# Minibinder design against a bacterial DUF4274 protein

The target was a bacterial protein containing a DUF4274 domain, and the sequence used may cover only one domain.

Target sequence: MYYQNWSELKKFNPVKDGKWDQELLYEYLVSSCYKNFEQPLNDFFSSYQNDEALAELLFDFLLNEEYDGSESQIGAAFYLSKFDKTILKKKKGLLLQAQQNPVNWKRPFKDNSYLEWL

Starting minibinder, 88 residues: SKQKVKVLKKVEDGEPAANIGIRISREKLRKVLEQLRDRGYILMVKTKKLEDGRYIVHARLRYDDRLIDIIKRILKENGIDVDLEVEE

Structure prediction before any mutation:
């Protein structure tokens, strides 16, 4: 699916019984970024801001070179920036690795505000 | 040899756009995409790593009358030799 609107994309739910389909999640992230993080995809992701399995997959999109250059990395950074802080603290090493990347679109936080609670 | 790249012009979501697919080495991927994003041309990019280590890049770009020349220059500056063919 190269280009999707929400009415088509919602037919392909990326999570079932707490288990995420990484390929469908990729499409959701790309589509959300393409739609400038508008509703309803923003609402979809806001429901999972405490899901640790999702956080792990979002960090994989950022840190695994397999995904380099895709809008999935921009989407992953955006949604990680809104994640439950206790979960981000548990993943401090991954967050710091992402924040140190010279490629700015891989950084969840655009400034050092995350240091106040990390 | 030159890779043949078709630029497909369409109106997408009420916006003039161009769809392009191109193979790029990992080393050149970042600079090409940064240059296109910095100029505001990126609407959407998907990438997939190929078994030979290159990436297939499928991009939807904002189309204006400068886009084709800008793409040619960015690719040339990054050592990517392509034959662009524009379709309506």
């Amino acid at each position: 699916m190269y280009y999707q609107n929400w009415s088509e994309l919602k037919k392909f739910n990326p999570v079932k019984d707490g288990k995420w389909d990484q390929e469908l999640l990729y499409e959701y992230l790309v589509s959300s970024c393409y739609k400038n993080f508008e509703q309803p995809l923003n609402d979809f992701f806001s429901s999972y801001q405490n899901d640790e399995a999702l956080a792990e997959l979002l960090f994989d999109f950022l840190l695994n070179e397999e995904y380099d250059g895709s809008e999935s990395q921009i989407g992953a950074a955006f949604y990680l920036s809104k994640f439950d802080k206790t979960i981000l603290k548990k993943k401090k090493g991954l967050l710091l690795q992402a924040q140190q990347n010279p490629v700015n679109w891989k950084r969840p936080f655009k400034d050092n505000s995350y240091l106040e609670w990390l | 040899s030159k890779q043949k790249v078709k630029v497909l012009k369409k109106v997408e979501d009420g916006e003039p756009a161009a769809n392009i697919g191109i193979r790029i080495s990992r080393e050149k991927l970042r600079k090409v995409l940064e240059q296109l994003r910095d100029r505001g041309y990126i609407l959407m990019v998907k990438t997939k790593k190929l078994e030979d280590g290159r990436y297939i890049v499928h991009a939807r770009l904002r189309y204006d009358d400068r886009l084709i020349d800008i793409i040619k220059r960015i690719l040339k500056e990054n050592g990517i030799d392509v034959d662009l063919e524009v379709e309506e």

The target's site included an aromatic and aliphatic patch (Tyr2, Tyr26, Val30, Tyr34), an acidic stretch from Glu65 to Glu71, and Trp105. The binder met it mainly through helix 1 and strands 3 and 4.

Structures and effects on binding alike were predicted computationally, not measured. Each candidate was made from the best design so far, called the template, and compared with it.

## p.Lys46Gln + p.His58Phe

With p.Lys46Gln + p.His58Phe, the modelled interaction got weaker. Binder Lys46, on strand 3, had formed a salt bridge with target Glu27, hydrogen-bonded to the Met1 backbone and rested against Tyr2, Tyr26 and Val30. Binder His58, on strand 4, had bonded to target Tyr2 through its backbone. Losing the charge pair may have mattered, but the candidate could not be placed reliably and neither change was tested alone.

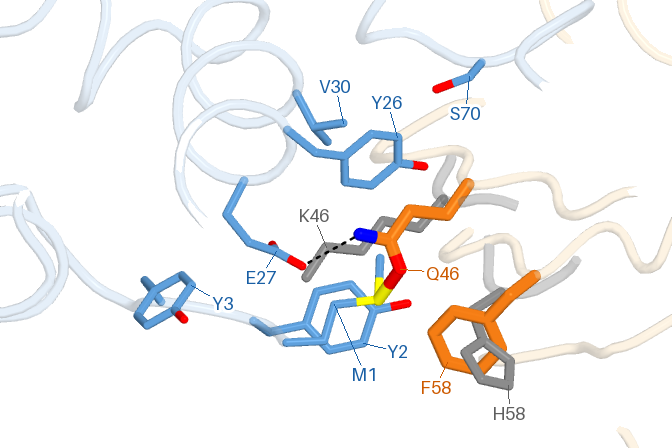
The p.Lys46Gln + p.His58Phe changes, with old side chains gray, new ones orange and target residues, including Tyr2, Tyr26 and Glu27, blue. Throughout, dashed lines are the polar contacts of just the one model drawn; the text goes by what most predictions agree on, which may be fewer bonds.

## p.Thr47Glu

The p.Thr47Glu change was predicted to be deleterious. On strand 3, the threonine had hydrogen-bonded to the backbone of target Asp68 and lain against Gly69 and Ser70. No dependable binding mode emerged, perhaps because glutamate put a longer, negative side chain against an acidic loop.

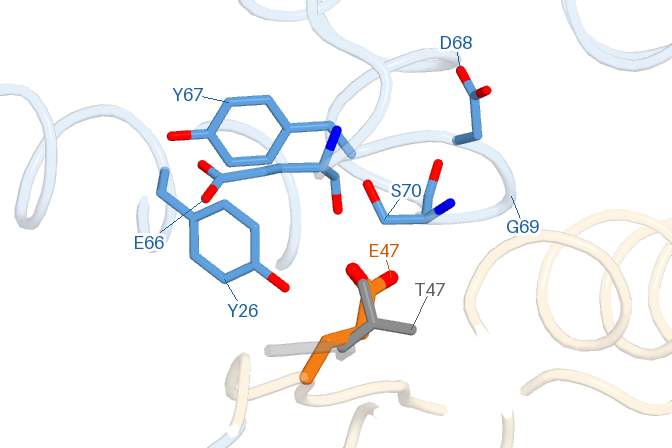
The p.Thr47Glu change beside target Tyr26, Asp68, Gly69 and Ser70.

## p.Val45Lys

Predicted affinity decreased with p.Val45Lys. This strand 3 valine had touched target Glu71 and paired with it backbone to backbone. Although lysine could in principle attract that glutamate, the complex became uncertain. A compact, strand-favoring side chain may have supported the pairing better.

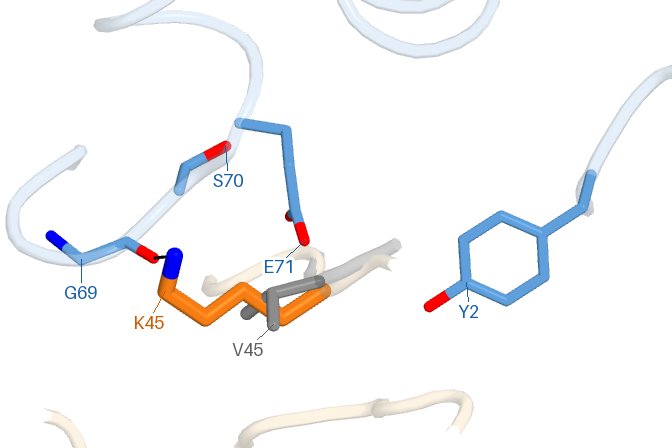
The p.Val45Lys change near target Gly69, Ser70 and Glu71.

## p.Tyr55Ile

The predicted effect of p.Tyr55Ile was negative. From strand 4, the tyrosine had hydrogen-bonded to the backbone of target Glu65 and leaned on Asp68. Isoleucine lacks both the hydroxyl and the reach, which may explain why no convincing complex formed.

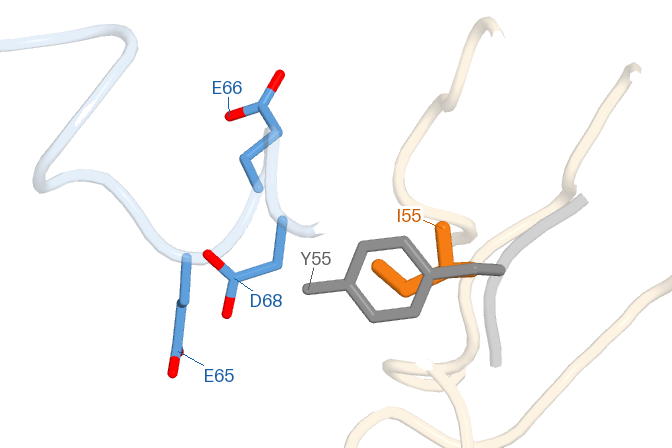
The p.Tyr55Ile change with target Glu65, Glu66 and Asp68.

## p.Leu33Asn

The p.Leu33Asn candidate had lower predicted affinity. The helix 1 leucine had covered target Gly69, where the absence of a side chain allows close approach. Smaller, polar asparagine was presumably a poorer cover, although its placement was unresolved.

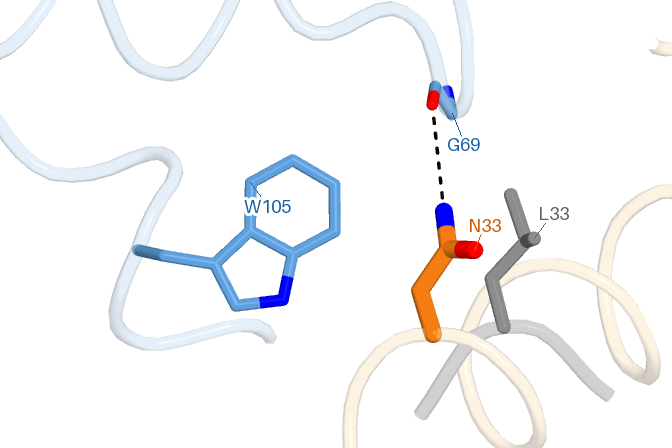
The p.Leu33Asn change near target Gly69 and Trp105.

## p.Arg60Phe

With p.Arg60Phe, the modelled interaction got stronger, and this candidate became the template. Both side chains reached from strand 4 to target Tyr34, but phenylalanine probably offered that ring a better nonpolar partner. Elsewhere, binder Glu12 gained a hydrogen bond to target Tyr34, and binder Lys46 met target Tyr3.

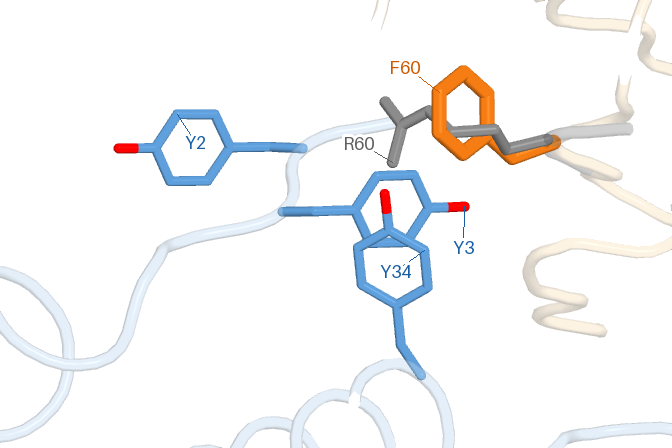
The p.Arg60Phe change with target Tyr2, Tyr3 and Tyr34.

## p.Leu29Met

Predicted affinity increased with p.Leu29Met, which was carried forward. In helix 1, leucine had contacted target Asp68, whereas methionine also reached Gly69, suggesting that its flexible chain followed the loop more closely. The binder's backbone at positions 46 and 58 gained hydrogen bonds to target Tyr2. Binder Met44 also met target Ser31, while binder Lys46 left target Tyr3.

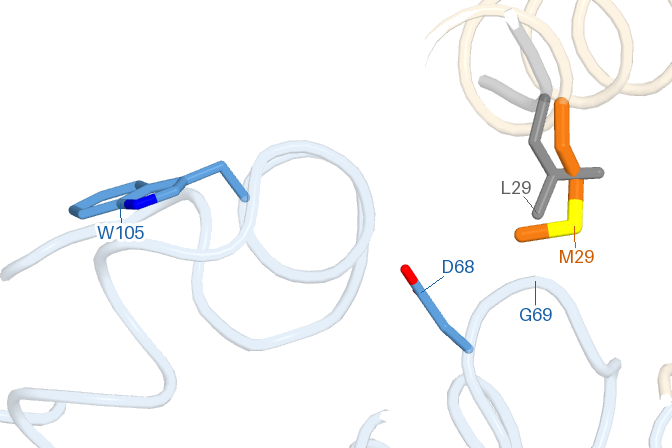
The p.Leu29Met change beside target Asp68, Gly69 and Trp105.

## p.Arg26Leu

The p.Arg26Leu change was predicted to be strongly deleterious. The helix 1 arginine had formed salt bridges with target Glu65 and Asp68, which leucine cannot do. The binder no longer docked with confidence, consistent with a need for positive charge opposite this loop.

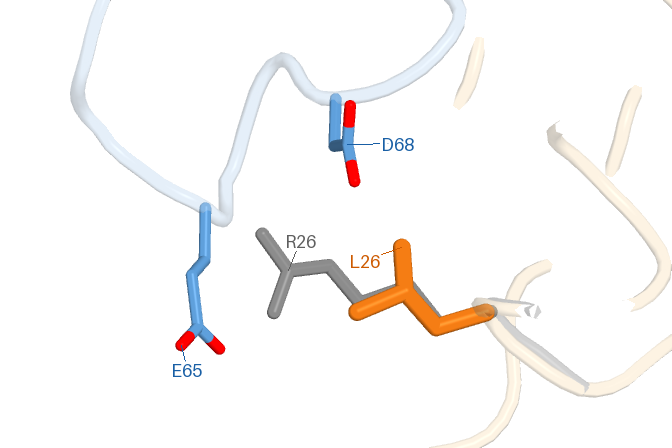
The p.Arg26Leu variant laid onto the earlier design's pose, with target Glu65 and Asp68.

## p.Lys49Tyr

Predicted affinity was much lower with p.Lys49Tyr. Tyrosine preserved this strand 3 position's contact with target Glu66 but gave up the salt bridge to Glu65, a likely cause of the decline. The binder's backbone bonds from positions 46 and 58 to target Tyr2 also disappeared, and new contacts elsewhere did not compensate.

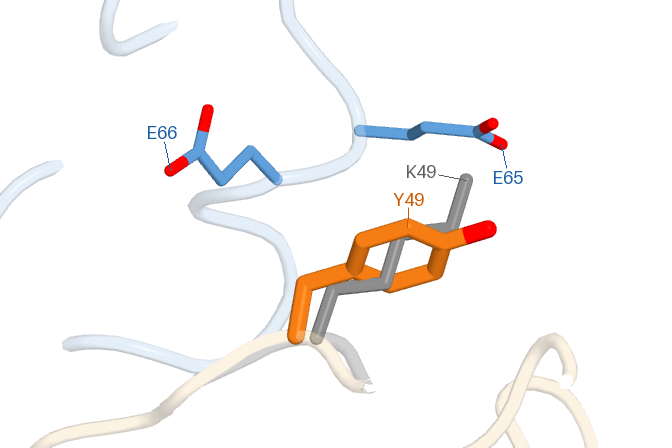
The p.Lys49Tyr change beside target Glu65 and Glu66.

## p.His58Asp

The predicted effect of p.His58Asp was positive, and it entered the template. Aspartate kept the strand 4 backbone bond to target Tyr2 and also nestled against that residue, possibly because a shorter side chain fitted more easily. Farther away, binder Arg30 gained contact with target Val103.

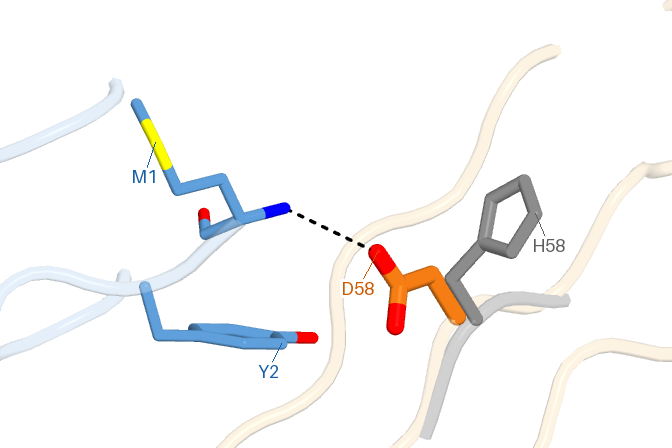
The p.His58Asp change with target Met1 and Tyr2.

## p.Asp58Asn

The p.Asp58Asn change was predicted to be neutral, so aspartate stayed. Asparagine retained the contacts with target Tyr2 and added a side-chain hydrogen bond to it, without evident benefit. The likeness of the two residues suggested that size mattered more here than negative charge.

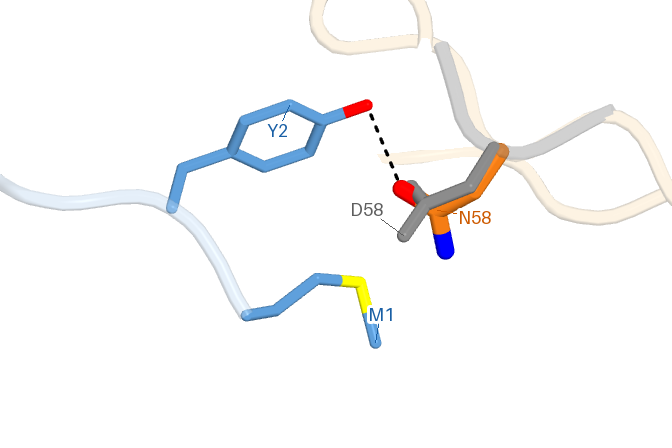
The p.Asp58Asn change beside target Met1 and Tyr2.

## p.Met44His

The modelled interaction got far weaker with p.Met44His. The strand 3 methionine had sat among target Tyr2, Ser31 and Tyr34. Histidine still touched the tyrosines but lost Ser31, and the backbone bonds from binder positions 44 and 46 to target Tyr2 vanished. A rigid, polar ring may have fitted this patch poorly.

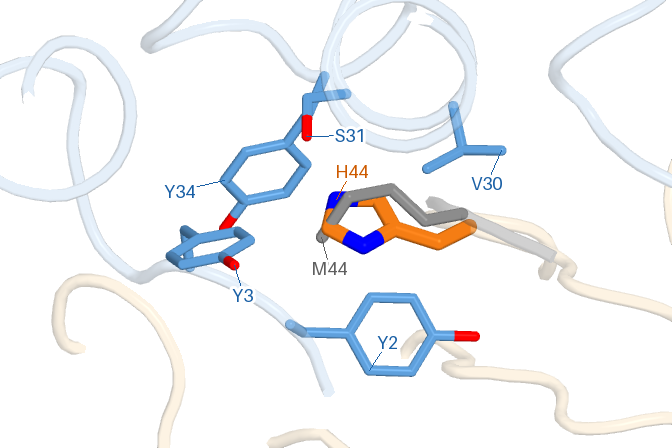
The p.Met44His change among target Tyr2, Val30, Ser31 and Tyr34.

## p.Arg30Tyr

Predicted affinity was essentially unchanged by p.Arg30Tyr, which was not kept. The helix 1 arginine had rested on target Pro102 and Val103. Tyrosine held on to Val103 and traded Pro102 for packing and a hydrogen bond with target Asp68, apparently an even exchange.

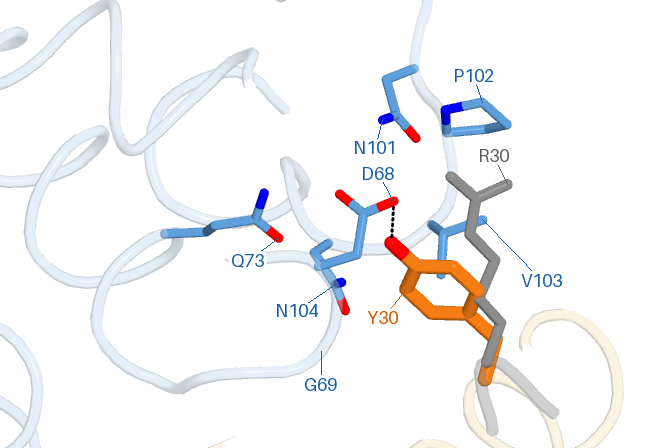
The p.Arg30Tyr change near target Asp68, Pro102 and Val103.

## p.Met44Asn

With p.Met44Asn, predicted affinity decreased. Asparagine touched target Tyr2, Val30 and Glu71 and bonded to the Val30 backbone. However, it gave up methionine's packing against target Ser31 and Tyr34 and its backbone bond to Tyr2. Like the histidine result, this pointed to a preference for a long, nonpolar side chain.

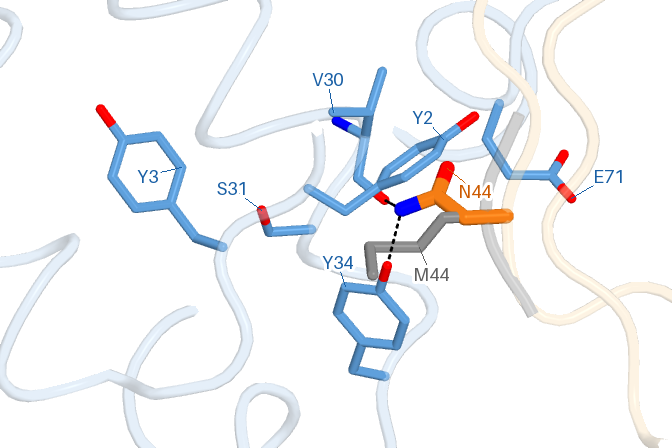
The p.Met44Asn change among target Tyr2, Val30, Tyr34 and Glu71.

## p.Glu12Asn + p.Tyr55Leu

Together, p.Glu12Asn + p.Tyr55Leu had a strongly negative predicted effect. On strand 1, binder Glu12 had by now only grazed target Tyr34, whereas asparagine packed against it and hydrogen-bonded to it. Binder Leu55 lost tyrosine's bond to the target Glu65 backbone and scarcely reached the acidic loop. Contacts elsewhere shifted too. The earlier isoleucine result made position 55 the likelier cause, but the changes were not separated.

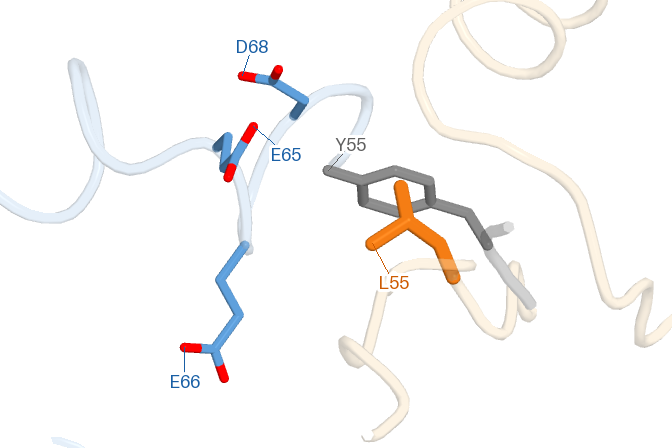
The p.Tyr55Leu change with target Glu65, Glu66 and Asp68.

## p.Arg30His + p.Leu43Lys

The pair p.Arg30His + p.Leu43Lys was predicted to be beneficial, and both joined the template. Where arginine had met target Pro102 and Val103, histidine lodged among Asp68, Val103, Trp105 and Lys106, hydrogen-bonding to the last. On strand 3, binder Lys43 contacted target Tyr34 as leucine had.

Binder Leu33 and Arg37 also gained contact with target Trp105. Closer packing of helix 1 may have outweighed the loss of some strand 3 backbone bonds and the approach of binder Arg26 to the like-charged target Lys106. Neither change could be credited alone.

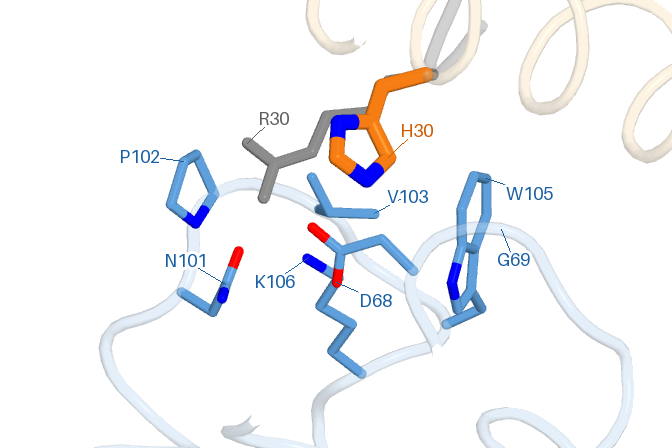
The p.Arg30His change among target Asp68, Val103, Trp105 and Lys106.

## p.Glu12Val

Predicted affinity was lower with p.Glu12Val. In this template, the glutamate hydrogen-bonded to target Tyr34, which the short, nonpolar valine merely brushed. The bond between binder His30 and target Lys106 also disappeared, and either loss may have contributed.

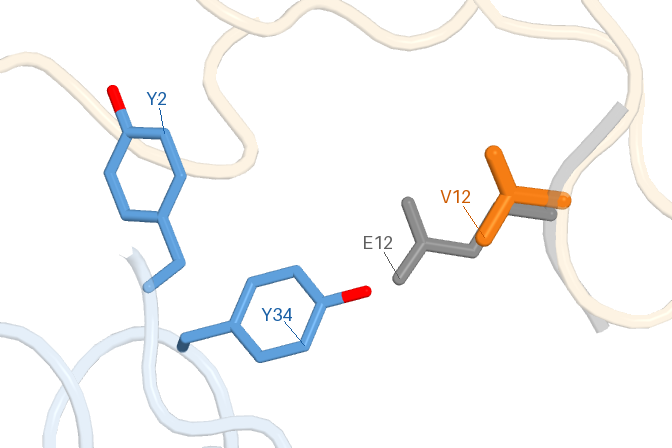
The p.Glu12Val change near target Tyr2 and Tyr34.

## p.Tyr55Leu + p.Asp58His

The modelled interaction got much weaker with p.Tyr55Leu + p.Asp58His. Binder Tyr55 had held the target's Glu65 backbone and Asp68, while binder Asp58 no longer had a consistent partner. The candidate's arrangement was too uncertain to interpret. Earlier results had favored both tyrosine at 55 and aspartate over histidine at 58, so both changes may have played a part.

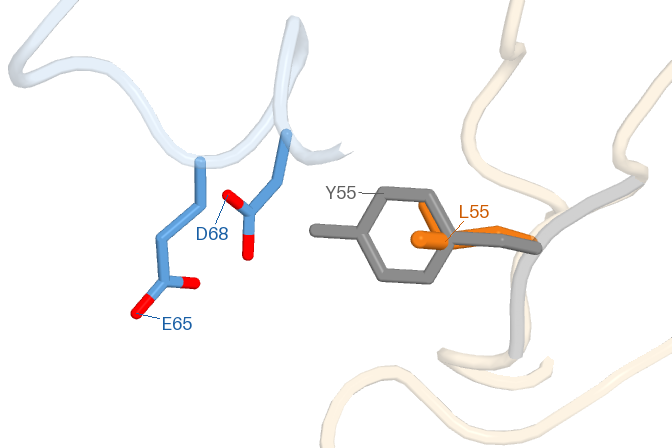
The p.Tyr55Leu change beside target Glu65 and Asp68.

## The resulting design

The best design carried p.Leu29Met + p.Arg30His + p.Leu43Lys + p.His58Asp + p.Arg60Phe. Its predicted affinity was far higher than that of the starting binder, and its interface was modelled with confidence.

Final sequence: SKQKVKVLKKVEDGEPAANIGIRISREKMHKVLEQLRDRGYIKMVKTKKLEDGRYIVDAFLRYDDRLIDIIKRILKENGIDVDLEVEE

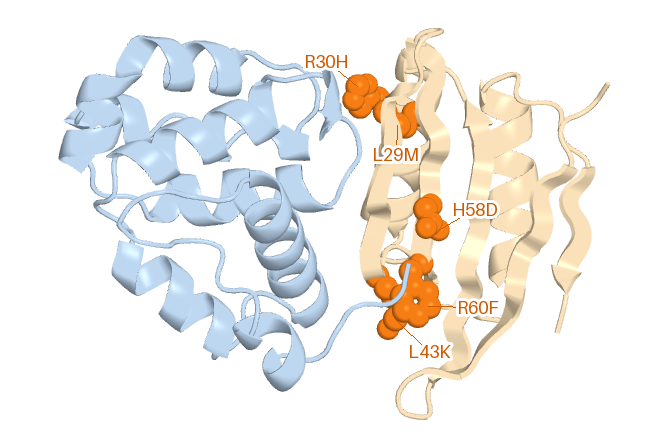
The whole final complex, with the target pale blue, the binder pale orange and side chains that differ from the start as orange spheres.

## What this target wants from a binder

Opposite the target's acidic stretch, the predictions favored positive charge at binder positions 26 and 49, together with side chains able to bond to the loop backbone, namely Thr47 and Tyr55. Compact binder Val45 paired with target Glu71, and binder Arg37, never varied, formed a salt bridge with it.

They also favored nonpolar cover, with binder Met29 and Leu33 over target Gly69, and flexible Met44 and aromatic Phe60 against target Tyr34. Around this core, they preferred a hydrogen-bonding side chain at binder position 12, a small polar one at 58, and His30 in combination with Lys43.

The predictions argued against removing the binder's salt bridges, placing glutamate at 47 or lysine at 45, making 33 or 44 polar, and replacing Tyr55 with an aliphatic residue.